# Fitting a minibinder to an acidic patch on IalB

The binder covers two neighboring stretches of the invasion protein IalB: a glutamate-rich loop and a short helical segment bearing a methionine. It is a 64-residue minibinder that meets this surface with two helices. All structures and outcomes here come from computational predictions assessed at the interface, and none has been measured.

Target sequence: MRLSFAGALVLALSFGSAAHAAEVRWTSTKQPAEVLGMPAGEEEADDVLRLTCLKSGAVQIGLGGYTSLGKGKSEPLSVTLTSGAQSVTLNGKSVRSKNFEMTGAFELRADLAPGDTKPLIGVLTAGQPIHVSGALKEKWSVKGLKPVVERFSAACVSN

Starting binder sequence: SKEEEMLKKFRDFMERLRKRMEEELREAAGGGPESEAEVREKYAEKFEKHFRIFMEQLEEFRAQ

Predicted starting complex, target first:
């Protein structure tokens, strides 16, 4: 998130730095089972992606930390994640991000039923940079992501 | 109240940021890739940025 009032954003608007995938630090936790993607060097900011396995086996998704993701009024948003030939579209709503008061950012919030998670897992484990399109235009590195997602998937399936 | 919740979140956020700065300062003192001066400058920028954003949100809340 380089939302500055400053004109330096003319160069930083190279967020569309689509030539290079943004570096993301991918981690997992077990209680609850989660995947967290945090932008490198800005770990105080909002996660770019968060998956949480609920006790029901459903997966709650937060995709965000961007000021461009709506206005946080629960209005509908969609983004598509593509990794190589794998693709999934997430339909959700715009909410304030976890750290909105300190970042001014929003996130797409979506829930997947337990039986609907396969396409997302497929994209996240495909091994190619993740292209985000739709309400957001970004490109994320996937270094370290596959084993994190595999641990998450295993923990969530055992529900 | 909502304002009290905002202030608590801000305080907790800045405390996490300060703790990370302290960790990086220890690494710099131990021969890490960044100098102490570089770490302090980087975090000064982070503190200022988030303080400014928070003050804007607080002012908007108070003006509703």
């Amino acid at each position: 998130m380089r939302l500055s009032f400053a004109g330096a954003l003319v160069l930083a608007l190279s967020f569309g730095s689509a030539a290079h995938a943004a570096e993301v630090r991918w981690t997992s936790t077990k209680q609850p089972a989660e995947v967290l993607g945090m932008p490198a060097g800005e770990e105080e900011a909002d996660d770019v992606l968060r998956l949480t396995c609920l006790k029901s086996g459903a997966v709650q998704i937060g995709l965000g930390g961007y000021t461009s993701l709506g206005k946080g009024k629960s209005e509908p948003l969609s983004v598509t994640l593509t990794s190589g030939a794998q693709s999934v579209t997430l339909n959700g709503k715009s909410v304030r991000s976890k750290n909105f008061e300190m970042t001014g950012a929003f996130e797409l919030r979506a829930d997947l039923a337990p039986g609907d998670t396969k396409p997302l897992i497929g994209v996240l484990t495909a091994g190619q940079p993740i292209h985000v399109s739709g309400a957001l235009k970004e490109k994320w590195s996937v270094k370290g992501l596959k084993p994190v997602v595999e641990r998450f998937s295993a923990a969530c399936v055992s529900n | 109240s909502k304002e009290e919740e905002m202030l608590k979140k801000f305080r907790d956020f800045m405390e996490r940021l300060r703790k990370r700065m302290e960790e990086e300062l220890r690494e710099a003192a131990g021969g890490g890739p960044e100098s102490e001066a570089e770490v302090r400058e980087k975090y000064a920028e982070k503190f200022e940025k988030h303080f400014r954003i928070f003050m804007e949100q607080l002012e908007e809340f108070r003006a509703q």

Each step makes one or more swaps in the parent sequence, the best binder design up to that point.

## Step 1

Binder F13, in helix 1, rests against target E44, N99 and M102, while R16 only grazes N99. What does F13Y + R16K do?

The pair is predicted to be highly damaging, and the binder has no reliable placement. Tyrosine's added hydroxyl may fit poorly, but the effects of the two swaps cannot be separated.

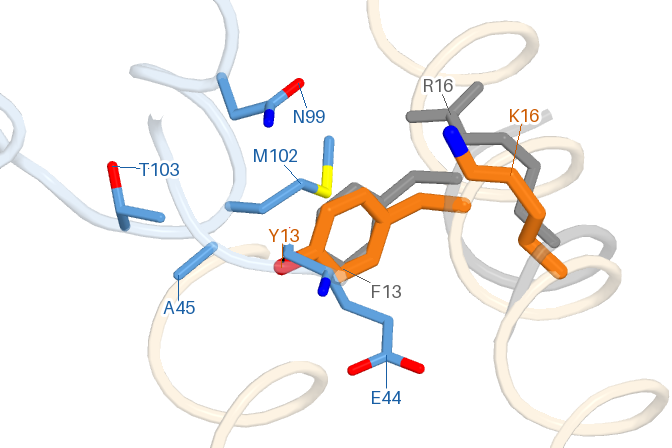
F13Y + R16K near target E44, N99 and M102, with old side chains gray, new ones orange and target residues blue. Dashes in these pictures mark polar contacts in a single prediction; the text follows the consensus of the predictions, so the two can differ.

## Step 2

In binder helix 2, I53 contacts target M102 and T103, and Q57 contacts target F100 and E101. How does I53T + Q57K fare?

The variant is a better predicted binder and becomes the parent sequence. Both positions keep their partners, so contacts alone do not explain the gain. Lysine may suit the acidic surroundings, though either swap could be responsible.

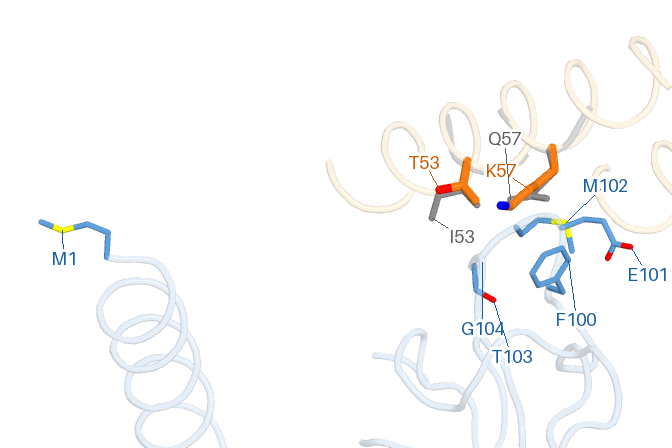
I53T + Q57K beside target F100, E101, M102 and T103.

## Step 3

What happens when F13K puts a positive charge in place of the ring touching target E44, N99 and M102?

The result is a much poorer predicted binder, with no dependable bound arrangement. Lysine could in principle pair with E44, but that apparently cannot replace the ring's packing.

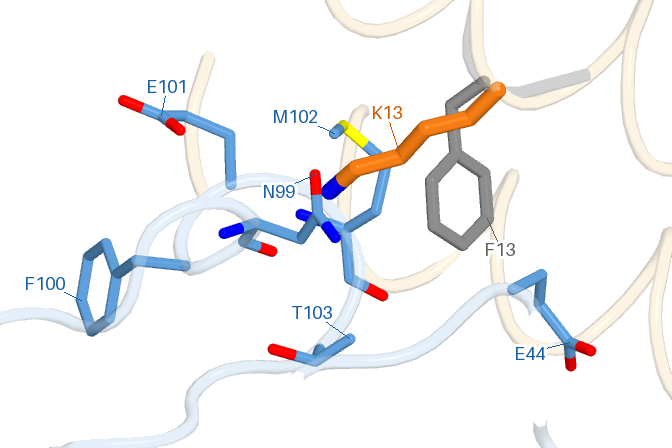
F13K laid onto the parent's pose, near target E44, N99 and M102.

## Step 4

F13I keeps the side chain facing target E44, N99 and M102 hydrophobic. How does it compare with phenylalanine?

This swap is predicted to be severely damaging, leaving the binder's position uncertain. Hydrophobicity alone seems insufficient, perhaps because branched isoleucine lacks the ring's reach and flat face.

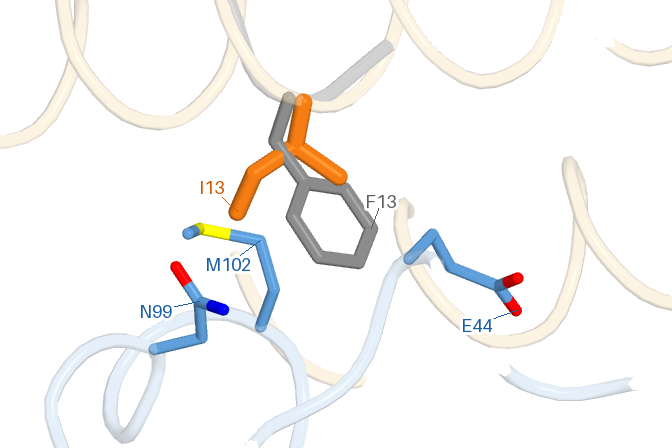
F13I overlaid on the parent's pose, with target E44, N99 and M102.

## Step 5

F13N replaces the same ring, against target E44, N99 and M102, with a small amide. What follows?

Predicted binding is far poorer, and no convincing complex emerges. Asparagine can form hydrogen bonds, but it probably cannot supply the broad surface of phenylalanine.

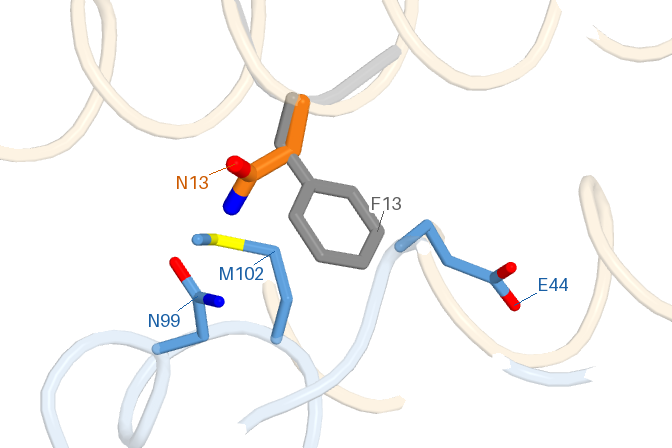
F13N placed in the parent's pose, beside target E44, N99 and M102.

## Step 6

Binder F54, in helix 2, lies against target E101. What is the effect of F54M?

The variant is a much poorer predicted binder and cannot be placed reliably. A rigid ring may support the interface, or the binder's own fold, in a way flexible methionine does not.

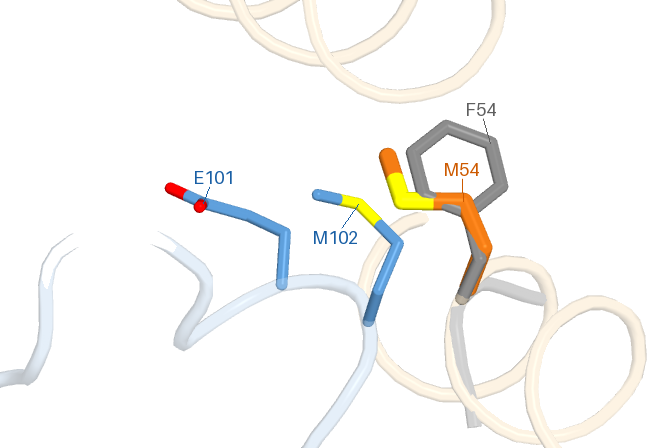
F54M laid onto the parent's pose, near target E101 and M102.

## Step 7

Binder F13 touches target E44, N99 and M102, and binder F54 touches target E101. What comes of F13R + F54I?

Together they are predicted to be very damaging, with no trustworthy pose. Losing both rings probably costs packing, consistent with the single swaps at these positions.

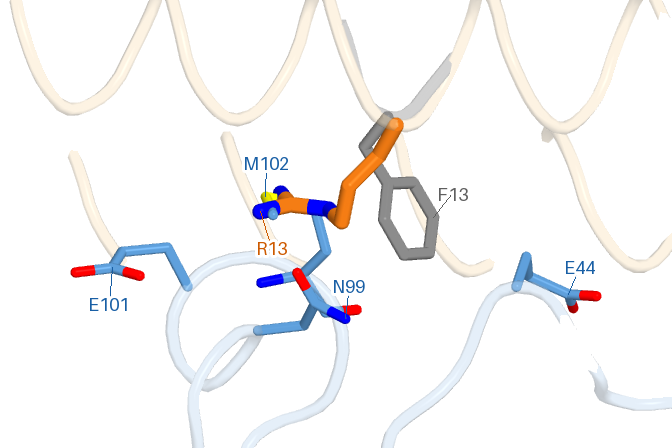
F13R overlaid on the parent's pose, with target E44, N99, E101 and M102.

## Step 8

Binder F10, in helix 1, sits against target M102. How does the design respond to F10V?

The swap is predicted to be tolerated, with about the same result, so the parent sequence keeps F10. Valine still contacts M102, suggesting that a smaller hydrophobic group suffices. Meanwhile, binder F54 trades its packing against target E101 for a hydrogen bond between their backbones.

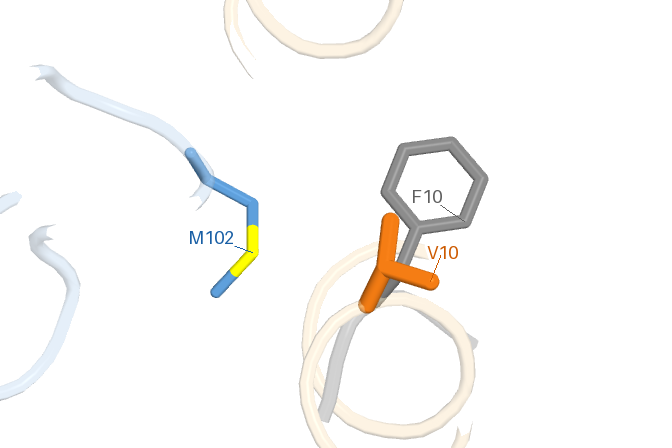
F10V beside target M102.

## Step 9

Binder K46, in helix 2, forms a salt bridge with target E44 and a hydrogen bond to the backbone of target G41. What does K46Y do?

It yields a far poorer predicted binder whose placement is unresolved. Tyrosine cannot form a salt bridge, so the likely cost is a positive charge that complements the acidic loop.

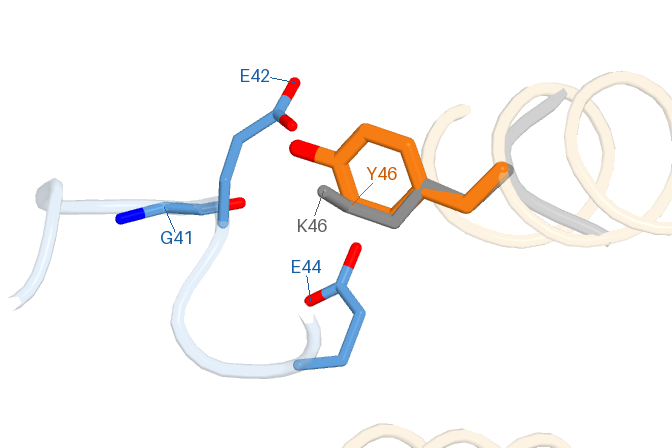
K46Y placed in the parent's pose, near target G41, E42 and E44.

## Step 10

Binder K57 lies along target F100 and E101. What changes with K57N?

The swap is predicted to be roughly neutral, and K57 stays. Asparagine hydrogen-bonds to the E101 backbone, and binder F13 gains contact with target T103. However, target E44 loses its salt bridge to binder R20 and its hydrogen bond to binder H50, so gains and losses may cancel.

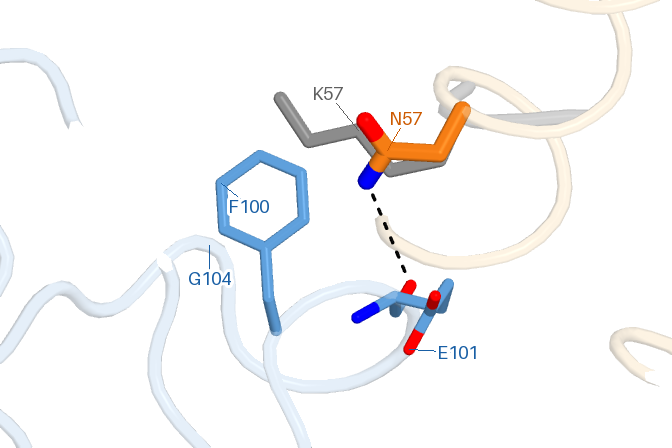
K57N with target F100, E101 and G104.

## Step 11

Binder F13 meets target E44, N99 and M102, while binder K57 meets target F100 and E101. How does F13L + K57A turn out?

This combination is predicted to be strongly damaging, and its contacts cannot be assigned with confidence. Earlier steps make the lost ring the likelier cause, although K57A may contribute.

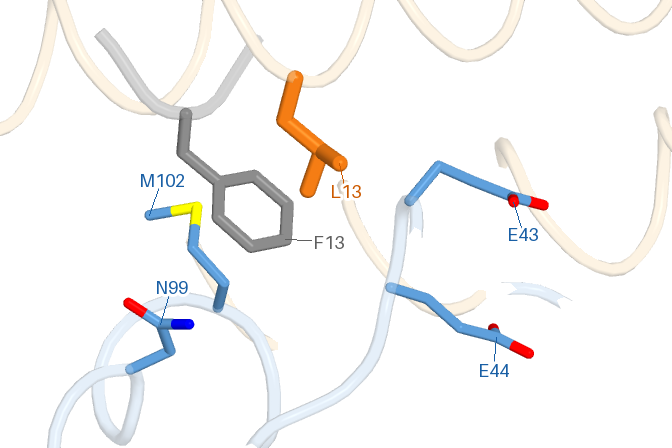
F13L near target E43, E44, N99 and M102.

## Step 12

In binder helix 1, M6 touches target E101, while K9 forms a salt bridge with E101 and hydrogen-bonds to the backbone of target K98. What results from M6G + K9R?

The design is a much poorer predicted binder. Arginine keeps the salt bridge but not the backbone bond, glycine makes no lasting contact, and binder H50 loses its bond to target E44. These losses could explain the drop, and glycine may also loosen the helix.

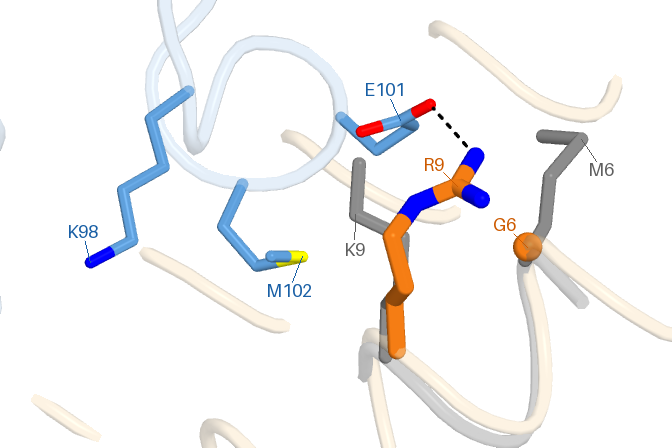
M6G + K9R beside target K98, E101 and M102.

## Step 13

Binder T53 nestles against target M102 and T103. What happens with T53N?

The change is predicted to be highly damaging, with no credible bound structure. Isoleucine and threonine both pack here and both branch close to the backbone, so asparagine may have an unsuitable shape or be too polar.

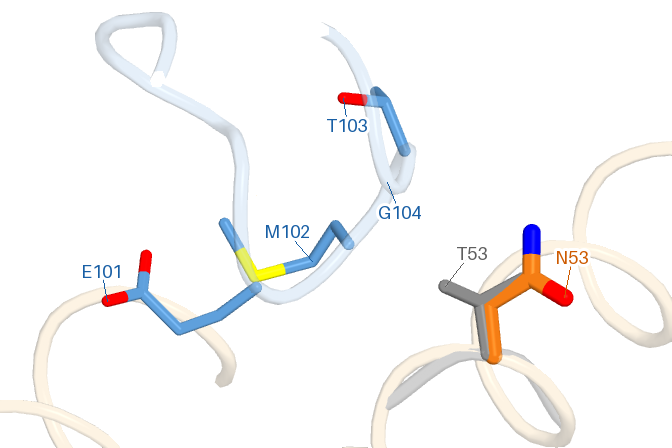
T53N laid onto the parent's pose, with target E101, M102, T103 and G104.

## Step 14

Binder F10 presents its ring to target M102. How does F10N fare?

A far poorer predicted binder results. Asparagine only brushes M102, and binder R20 and H50 lose their salt bridge and hydrogen bond to target E44. New contacts from binder F13 to target A45 and binder R16 to target N99 do not compensate. Since valine is tolerated, this position probably needs hydrophobicity more than size.

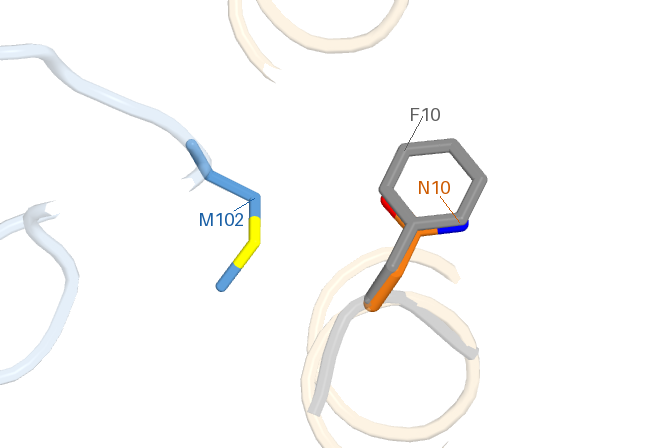
F10N next to target M102.

## Step 15

Binder K9 engages target E101 and the K98 backbone, while binder R16 lightly touches target N99. What is the effect of K9F + R16S?

The pair is predicted to be severely damaging, and the binder finds no reliable position. Removing K9's polar interactions is a plausible cause, but both swaps take positive charge away from an acidic site.

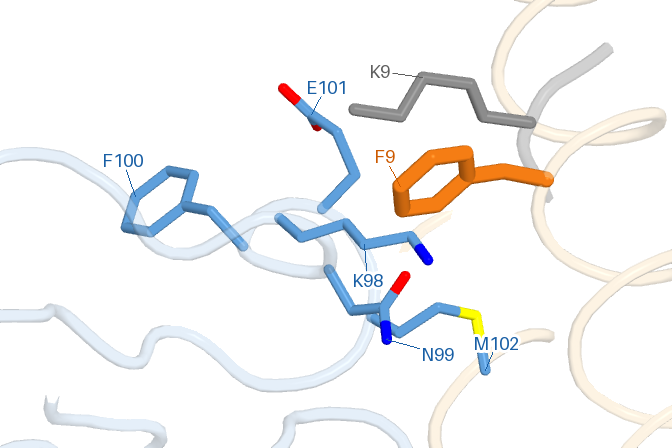
K9F near target K98, N99, E101 and M102.

## Step 16

Binder E34 sits in a loop and makes no consistent contact with the target. What does E34M do?

The swap is predicted to be advantageous and joins the parent sequence. Methionine makes no consistent contact either, so the interface offers no direct explanation. Removing a negative charge might ease long-range repulsion from the acidic patch.

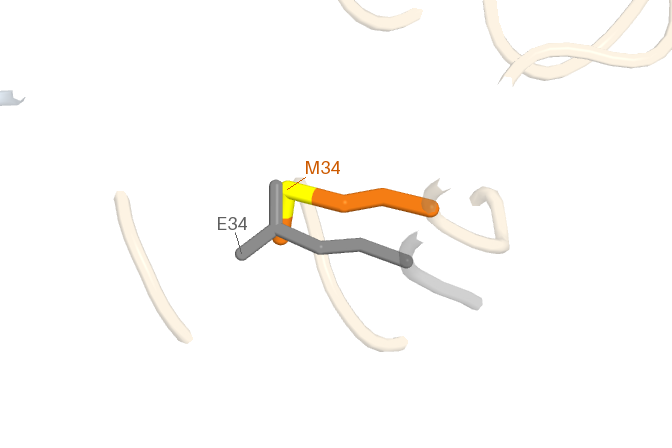
E34M, with no target residue close enough to be drawn.

## Step 17

Binder H50, in helix 2, hydrogen-bonds to target E44 and the backbone of target M102. How does H50Y compare?

The variant is a better predicted binder, and the swap is kept. Tyrosine retains a hydrogen bond to E44, gives up the backbone bond, and presses against both E44 and M102. This added packing probably outweighs the losses, which include binder R20's packing against target E43.

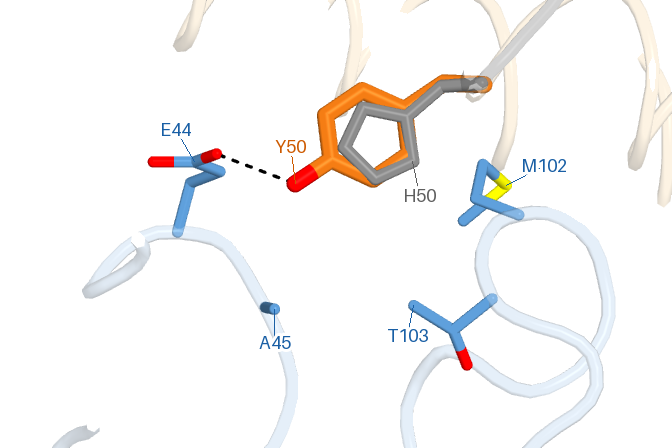
H50Y among target E44, A45, M102 and T103.

## What this target wants from a binder

The best design overall carries I53T + Q57K + E34M + H50Y. It is a far better predicted binder than the starting design, with a confidently modelled interface.

Final binder sequence: SKEEEMLKKFRDFMERLRKRMEEELREAAGGGPMSEAEVREKYAEKFEKYFRTFMEKLEEFRAQ

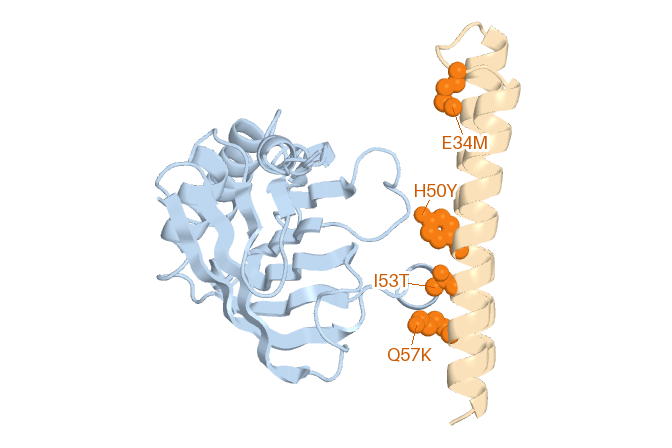
The final complex, with the target pale blue, the binder pale orange and side chains that differ from the start as orange spheres.

The predictions favor close packing around target M102 and its neighbors. On the binder, that means phenylalanine at 13, a hydrophobic residue such as phenylalanine or valine at 10, and threonine or isoleucine at 53. Tyrosine at 50 spans target M102 and E44, while phenylalanine at 54 rests against target E101.

Around this center, they favor positive side chains facing the target's glutamates: binder K9 with E101, R20 with E43 and E44, K46 with E44, and K49 with E42, although R20 and K49 are never varied. Binder position 57 accepts lysine or asparagine, and loop position 34 does better with methionine than glutamate.

The predictions argue against replacing binder F13 or F54, putting asparagine at 10 or 53, or exchanging K46 for tyrosine. Changes at 6 and 9 also look risky, though that evidence comes only from paired swaps.